# Side-chain chemistry of an antibody Fv against a bacteriocin immunity protein

The site on this bacteriocin immunity protein from Bacillales poses a mixed chemical problem. Its helices and loops place aromatic and aliphatic side chains beside acidic and other polar groups, so a binder must cover greasy surface without leaving buried polar atoms unpaired.

Target sequence: MDKLTKEELIFLVKELMNPTLDNEKVSEYLDLLEKNVPHPAPSDLIFWSNEDYTAEQVVKIALNYKDE

Starting Fv: VH: QVQLQQSGAELVKPGASVKLSCKASGYNFTYYYMNWVRQRPEQGLEWIGWIYPADGSTQYNEKFKGKATLTTDTSSSTAYMQLSRLTSEDSAVYFCARWFSSKEDDYWGQGTLVTVSA VL: DIVMTQSPATLSVTPGDRVSLSCRASQSVSFLIHWYQQKSHESPRLLIKYASSRASGIPSRFSGSGSGSDFTLSINSVEPEDVGVYYCQNKGNGRATFGAGTKLELK

A model of the two together, with the target as the first chain:
Amino acid sequence: MDKLTKEELIFLVKELMNPTLDNEKVSEYLDLLEKNVPHPAPSDLIFWSNEDYTAEQVVKIALNYKDE
Amino acid sequence: QVQLQQSGAELVKPGASVKLSCKASGYNFTYYYMNWVRQRPEQGLEWIGWIYPADGSTQYNEKFKGKATLTTDTSSSTAYMQLSRLTSEDSAVYFCARWFSSKEDDYWGQGTLVTVSA
Amino acid sequence: DIVMTQSPATLSVTPGDRVSLSCRASQSVSFLIHWYQQKSHESPRLLIKYASSRASGIPSRFSGSGSGSDFTLSINSVEPEDVGVYYCQNKGNGRATFGAGTKLELK
């Protein structure tokens, strides 16, 4: 499967942050995000965290994750 | 396989404190939120709060601030909840849970019964 | 704080019935509603995430719909093992709230 660029990942996260995103696309975009980042729970950075991250910050954290 | 094993039932007096434990296995404890939920007899589910073991950060339902204190011991992969100034309204089953995320399924402990009795 | 209101409180059914359980949020929660089933003496079990996505291993008779503030869990042909209490949950911004639950019981 093709790897997504940083810019494409930022697009996905911005779309997921949009409360009007179609439910069908929510599932699709979450799947794409999960496959393209090492972070175990990228959706938590968007939907759960109370740290008001920007989409760029979410992608940075998700890509820079190290499993120790 | 992921497993959350909670400590045994507690019988305590009003005004006392109790510390409940939730031992995790089958996954990397450090990098997942641990949530705690209360269920009073014949009542619904109430979210208490979470702790993130990697940095010790917490968030509490306002209702439980001052009542519940969440901690972890990452070396033993164990989450703890201390309940203080117990009253009869605190008698309940208390669950720990690692809630679903984009990559992971939902896992709950078996619950710990706390009974506050004079 | 967001309040989740579930109705009805209790629903008595016959196996094979199609049923709908309502969950209403006090303000818009977009698609951030999840549904749980809790059987007697068990821990809650995730059924539906993000309003309409079935969790792993959940039978296709369960479905979810809605967005914004009005959500529905549907069971298109109730089975005896579906007896239990059903909770809707919103979670976001580091906080979570459950509805009071709908008890599903057999006649």

Every structure and outcome here comes from computation, and none from an assay. Numbering is sequential along each chain rather than by an antibody scheme. Binder residues are marked heavy or light, and all others belong to the target. Each round modifies the template, meaning the best design so far.

## 1. Light tyrosine 50 to phenylalanine

Changing light tyrosine 50 to phenylalanine, in CDR-L2, leaves computed binding about the same. Tyrosine rests against the target's Val26, Leu30 and Phe47, and phenylalanine retains Leu30 and Phe47. The hydroxyl appears to add little, and the template keeps tyrosine.

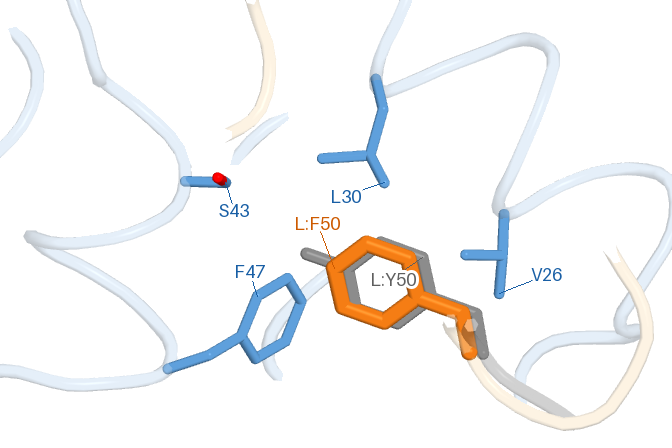
Light tyrosine 50 (gray) to phenylalanine (orange), with target Val26, Leu30, Ser43 and Phe47 in blue. Here and below, any dashes link polar atoms that lie close in one sampled model; the discussion ignores those that don't recur across predictions.

## 2. Heavy tryptophan 99 to valine

For heavy tryptophan 99 to valine, in CDR-H3, the predicted effect is strongly negative. The original indole lies against target Trp48, whereas the variant cannot be placed reliably on the target. Valine is probably too small to cover that ring system, and it is not retained.

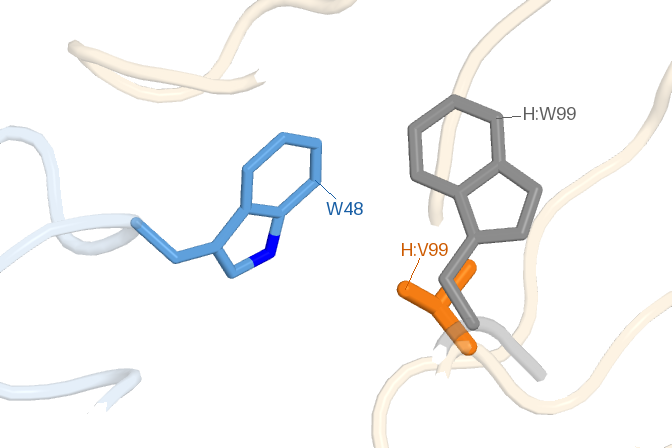
Heavy tryptophan 99 to valine, beside target Trp48.

## 3. Light tyrosine 50 to aspartate

With light tyrosine 50 changed to aspartate, computed binding goes down sharply. The ring that met Val26, Leu30 and Phe47 is gone, and no dependable complex emerges. A short carboxylate would plausibly be costly to bury against this nonpolar patch. Tyrosine stays.

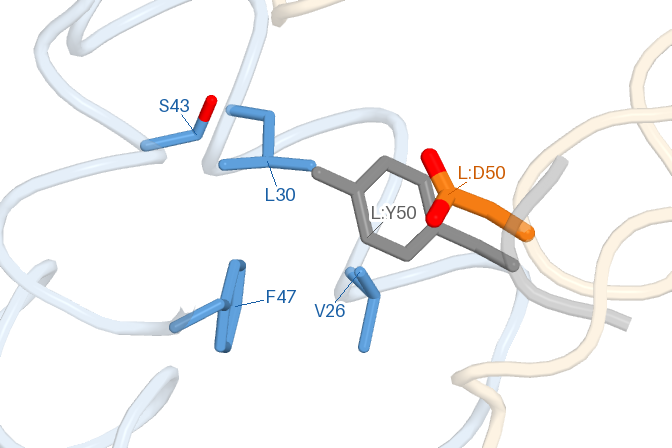
Light tyrosine 50 to aspartate, with target Val26, Leu30 and Phe47.

## 4. Heavy tyrosine 33 to isoleucine

Taking heavy tyrosine 33 to isoleucine, in CDR-H1, gives a design predicted to bind far worse. Tyrosine contacts target Trp48, while the variant's binding geometry is uncertain. Isoleucine is hydrophobic, so the difficulty may lie in how its β-branched shape fits these surroundings. The template is unchanged.

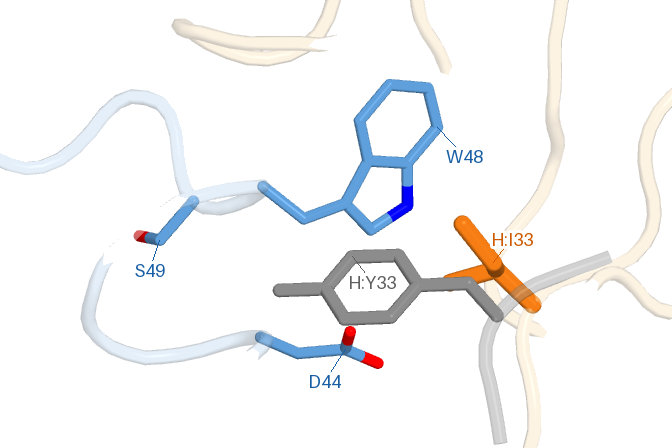
Heavy tyrosine 33 to isoleucine, near target Asp44, Trp48 and Ser49.

## 5. Heavy tyrosine 31 to histidine

For heavy tyrosine 31 to histidine, in CDR-H1, the predicted effect is positive. Tyrosine simply leans on target Tyr65. Histidine keeps that contact, reaches Pro40 and hydrogen-bonds to Tyr65 and Asp67, while heavy Tyr33 gains contact with Asp44. A compact ring that can both donate and accept hydrogen bonds seems to suit this polar loop. Heavy His31 enters the template.

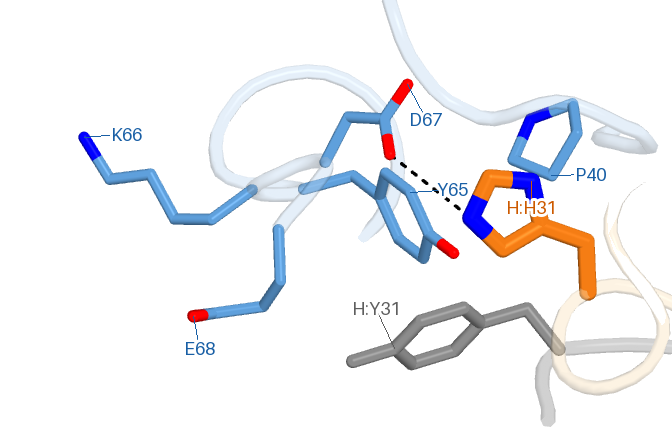
Heavy tyrosine 31 to histidine, with target Pro40, Tyr65 and Asp67.

## 6. Heavy 102 with light 31 and 94

Together, heavy serine 102 to asparagine, light phenylalanine 31 to asparagine and light glycine 94 to phenylalanine send computed binding steeply down. In the template, heavy Ser102 hydrogen-bonds to Ser43, light Phe31 covers Val26 and Phe47, and light Gly94 pairs its backbone with that of Trp48. The variant has no trustworthy placement and is dropped. Crowding at the small residues or loss of the ring could each be responsible.

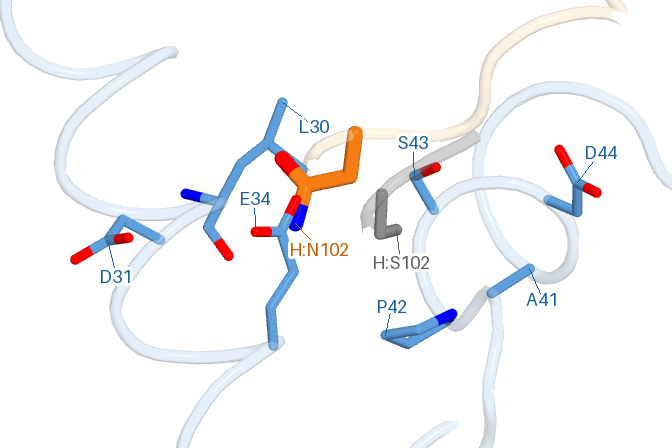
Heavy serine 102 to asparagine, overlaid on the earlier design's pose, with target Glu34, Pro42 and Ser43.

## 7. Light alanine 51 to valine

Changing light alanine 51 to valine, in CDR-L2, raises computed binding. Alanine has no persistent target contact, but valine reaches Asn23, probably filling a small gap with its extra methyl groups. Elsewhere, light Ser30 gains a hydrogen bond to the Pro19 backbone, and light Asn93 recovers a backbone bond with Phe47 seen in the starting design. Light Val51 is carried forward.

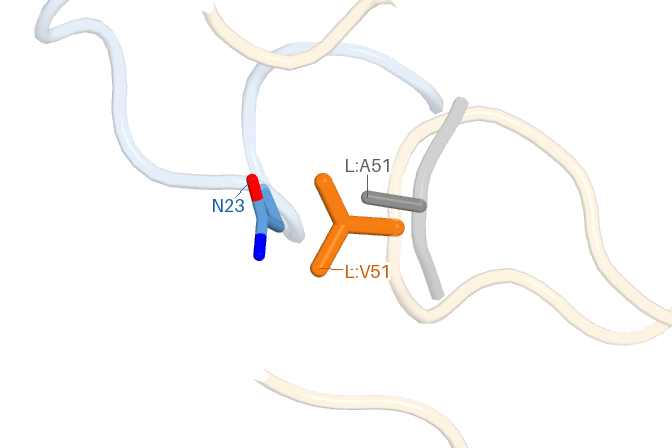
Light alanine 51 to valine, beside target Asn23.

## 8. Heavy 35 with light 50

Pairing heavy asparagine 35 to leucine with light tyrosine 50 to phenylalanine has a strongly negative predicted effect. Heavy Asn35, in CDR-H1, only grazes Trp48, and light Tyr50 covers Val26, Leu30 and Phe47. The new contacts cannot be assigned reliably. Because the light substitution alone is neutral on an earlier template, suspicion falls on heavy Leu35, which may disturb the support beneath the loops. Neither is kept.

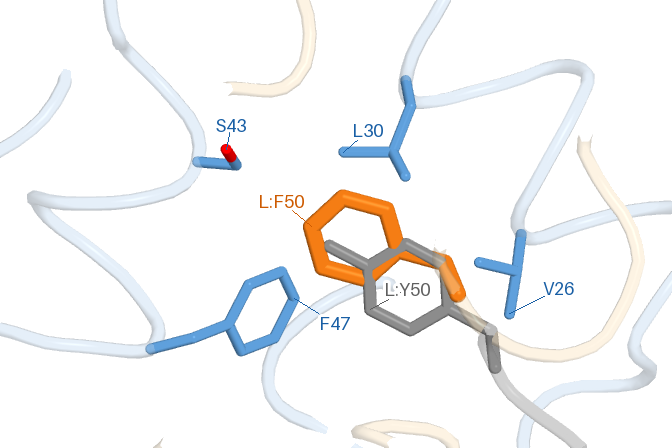
Light tyrosine 50 to phenylalanine, with target Val26, Leu30 and Phe47.

## 9. Light 53 and 92

The design combining light serine 53 to glycine with light glycine 92 to proline is predicted to bind far worse. Light Ser53 in CDR-L2 merely brushes Ser27, as light Gly92 in CDR-L3 does Phe47 and Trp48, and the variant finds no convincing orientation. Such faint contacts do not explain the loss, though either substitution could alter loop conformation. The template stands.

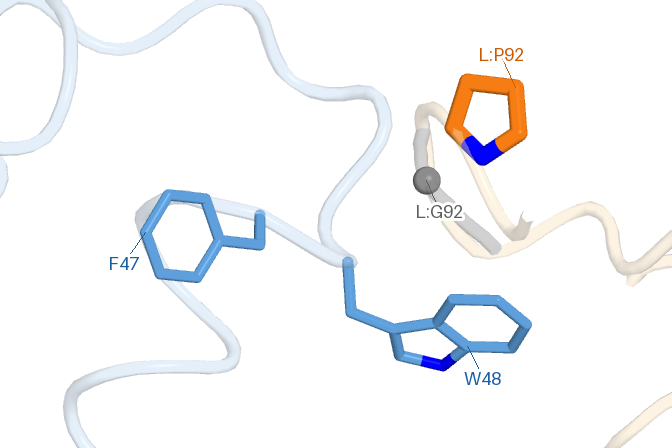
Light glycine 92 to proline, overlaid on the earlier design's pose, with target Phe47 and Trp48.

## 10. Heavy 33 with light 52

When heavy tyrosine 33 to asparagine accompanies light serine 52 to glycine, computed binding falls a long way. Heavy Tyr33 sits against Asp44 and Trp48, while light Ser52 scarcely reaches Asn23. The variant complex is poorly defined. Loss of nonpolar surface beside Trp48 is a plausible cause, but it is not isolated. Both substitutions are discarded.

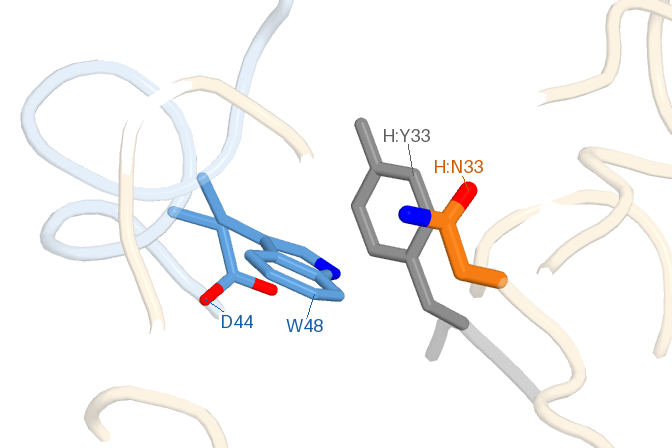
Heavy tyrosine 33 to asparagine, near target Asp44 and Trp48.

## 11. Heavy 101 and 102

For heavy serine 101 to lysine with heavy serine 102 to histidine, the predicted effect is large and negative. In CDR-H3, heavy Ser101 skims Ala41, Ser43 and Asp44, and heavy Ser102 touches Glu34 and bonds through its backbone to Ser43. No credible bound arrangement remains. Although lysine might complement the nearby acids, this stretch may lack room for larger side chains. The serines stay.

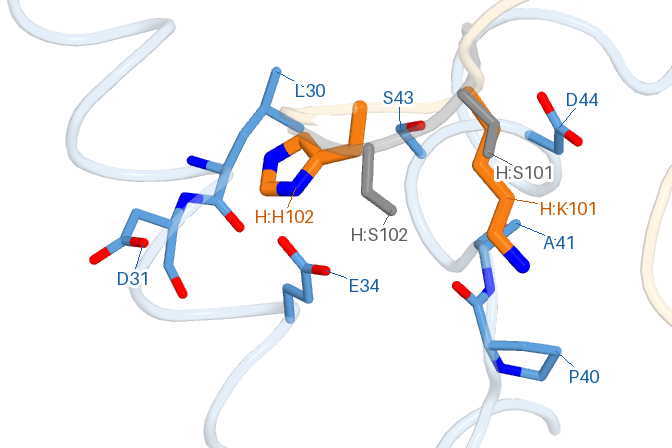
Heavy serine 101 to lysine and serine 102 to histidine, overlaid on the earlier design's pose, with target Glu34, Ser43 and Asp44.

## 12. Light 30 and 31

Light serine 30 to aspartate and light phenylalanine 31 to leucine, both in CDR-L1, greatly lower computed binding. Aspartate still touches Pro19 but lacks serine's hydrogen bond to its backbone, consistent with the loss of a donor. Leucine keeps Val26 and meets Asn23 but gives up Phe47. Heavy Lys103 gains contact with Pro42. Either the missing bond or the missing aromatic contact could matter, and the pair is not adopted.

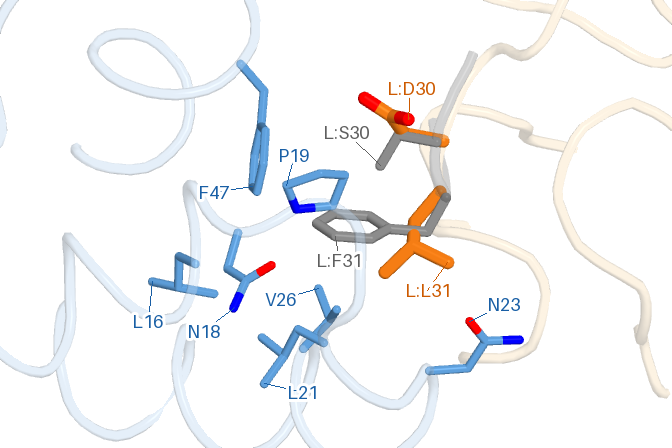
Light serine 30 to aspartate and phenylalanine 31 to leucine, with target Pro19, Asn23, Val26 and Phe47.

## 13. Light 31, 51 and 93

With light phenylalanine 31 to isoleucine, light valine 51 to threonine and light asparagine 93 to arginine, the Fv is predicted to bind much worse. Isoleucine trades Phe47 for Asn23, threonine hardly reaches Asn23, and arginine preserves the backbone bond with Phe47. Light Tyr50 loses Val26, although heavy Ser102 gains Leu30 and heavy Lys103 gains Pro42. The resemblance to round 12 suggests that light 31 benefits from a ring, without proving it. The template is retained.

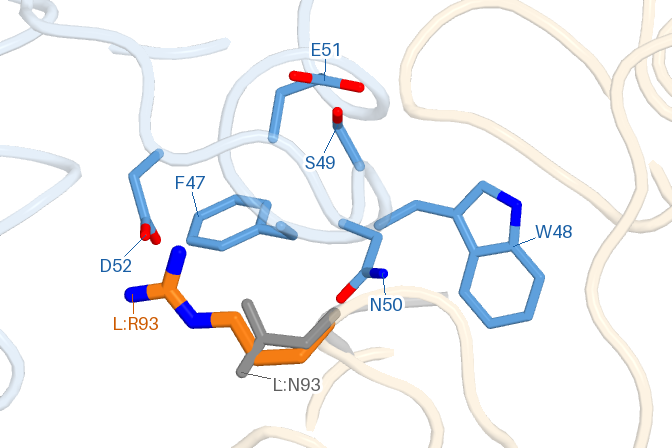
Light asparagine 93 to arginine, with target Phe47, Trp48, Glu51 and Asp52.

## 14. Heavy alanine 54 to tyrosine

Taking heavy alanine 54 to tyrosine, in CDR-H2, has an essentially neutral predicted effect. Neither residue engages the target consistently, so the added ring apparently finds no partner. Alanine remains.

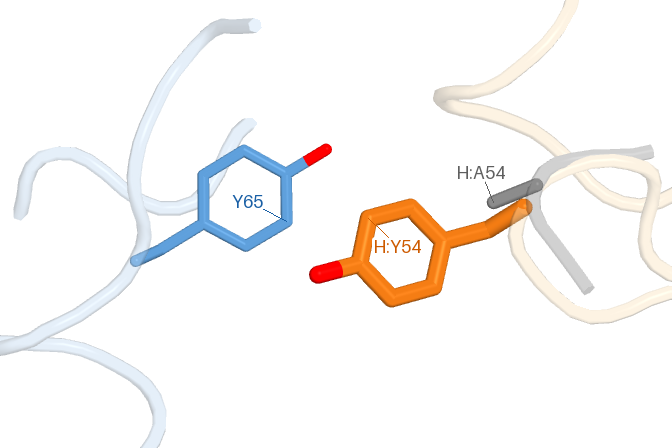
Heavy alanine 54 to tyrosine, with target Tyr65.

## 15. Heavy 100 and 103 with light 91

When heavy phenylalanine 100 to threonine, heavy lysine 103 to leucine and light lysine 91 to phenylalanine are combined, computed binding goes up. In CDR-H3, heavy Thr100 hydrogen-bonds to Asp44, where phenylalanine had no lasting contact. Heavy Lys103 touched only Glu34, whereas leucine lies along the helix at Ser27, Leu30, Asp31 and Glu34 and bonds to Glu34 through its backbone. In CDR-L3, light Phe91 adds Phe47 to the Trp48 contact that lysine made.

Heavy Trp50, Thr58 and Gln59 also engage target Asn50. Against this, heavy His31 loses its bond to Tyr65, light Tyr50 its contact with Phe47, and light Gly94 its backbone bond with Trp48. Better nonpolar coverage may underlie the gain, but no single substitution can be credited. All three join the template.

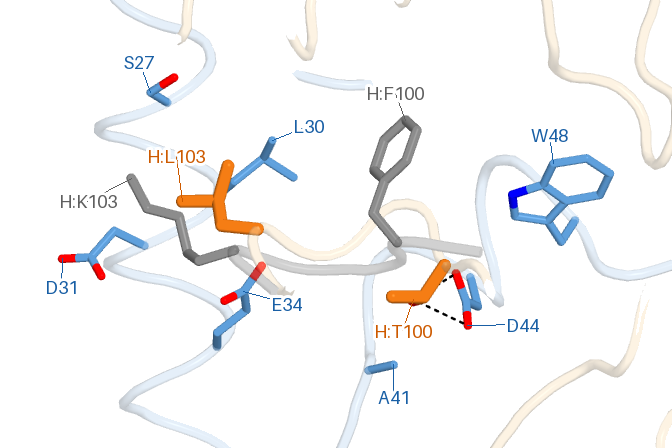
Heavy lysine 103 to leucine and phenylalanine 100 to threonine, with target Ser27, Leu30, Asp31, Glu34 and Asp44.

## 16. Heavy 33 and 99

The design combining heavy tyrosine 33 to leucine with heavy tryptophan 99 to phenylalanine is predicted to bind better. Both new side chains still meet Trp48, though leucine gives up Asp44. Heavy Ser102 gains a hydrogen bond to Ser43, and heavy Gln59 settles against Asn50. Meanwhile, heavy Thr100 loses its bond to Asp44, heavy Ser101 loses its bonds with Ser43, and heavy Glu104 approaches the like-charged Glu34.

This mixed exchange does not clearly explain the gain. Leucine and phenylalanine may fit around Trp48 in a way that β-branched isoleucine and valine do not, although those were tried singly on a different template. Both substitutions are kept.

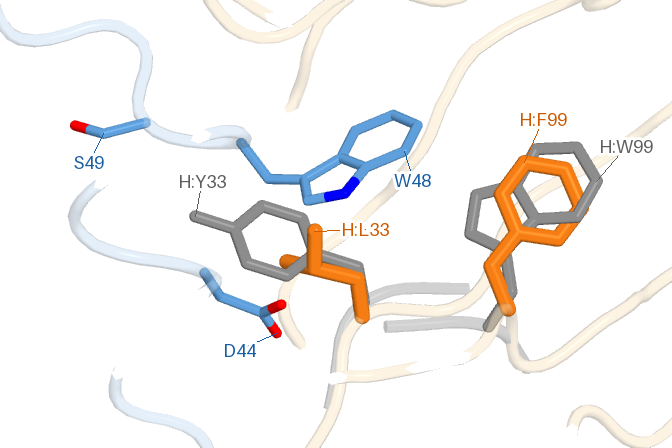
Heavy tyrosine 33 to leucine and tryptophan 99 to phenylalanine, with target Asp44, Trp48 and Ser49.

## 17. Light phenylalanine 31 to tyrosine

Changing light phenylalanine 31 to tyrosine makes little difference to predicted binding. Both rings contact Leu16, Leu21, Val26 and Phe47, and tyrosine adds a hydrogen bond to the Leu16 backbone. That bond may only repay the cost of removing water from the hydroxyl. The template keeps phenylalanine.

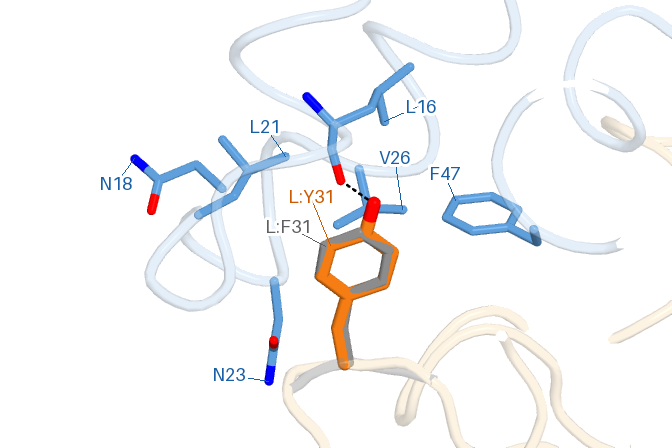
Light phenylalanine 31 to tyrosine, with target Leu16, Leu21, Val26 and Phe47.

## The resulting design

The best design is the template from round 16, which is predicted to bind far better than the starting Fv and has a confidently modelled interface. It carries heavy His31, Leu33, Phe99, Thr100 and Leu103, together with light Val51 and Phe91.

Final Fv: VH: QVQLQQSGAELVKPGASVKLSCKASGYNFTHYLMNWVRQRPEQGLEWIGWIYPADGSTQYNEKFKGKATLTTDTSSSTAYMQLSRLTSEDSAVYFCARFTSSLEDDYWGQGTLVTVSA VL: DIVMTQSPATLSVTPGDRVSLSCRASQSVSFLIHWYQQKSHESPRLLIKYVSSRASGIPSRFSGSGSGSDFTLSINSVEPEDVGVYYCQNFGNGRATFGAGTKLELK

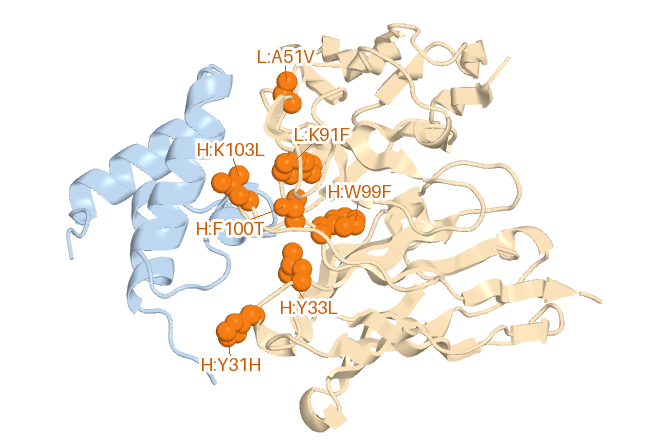
The final complex, with the target pale blue, the binder pale orange and side chains that differ from the start as orange spheres.

## What this target wants from a binder

The predictions favor a well-fitted hydrophobic enclosure of the target's Phe47 and Trp48. Heavy Leu33, heavy Trp50 and an aromatic residue at heavy 99 surround Trp48, while light Phe91 spans both target rings. Phenylalanine and tyrosine serve about equally at light 31 and light 50, which cover the nonpolar surface around Val26. Aliphatic side chains at light 51 and heavy 103 extend the interface along the neighbouring helix. Support for heavy Leu33, Phe99, Thr100 and Leu103 and for light Phe91 comes only from combined substitutions.

At the polar margins, the predictions favor compact hydrogen-bonding residues: histidine at heavy 31 for Asp67, serines at heavy 101 and 102 for Asp44 and Ser43, and serine at light 30 for the Pro19 backbone.

They most clearly disfavor aspartate at light 50, valine at heavy 99 and isoleucine at heavy 33. With less certainty, because these changes came in groups, they also argue against removing the ring at light 31, enlarging heavy Ser101 or Ser102, and replacing heavy Asn35 or light Gly92 or Gly94.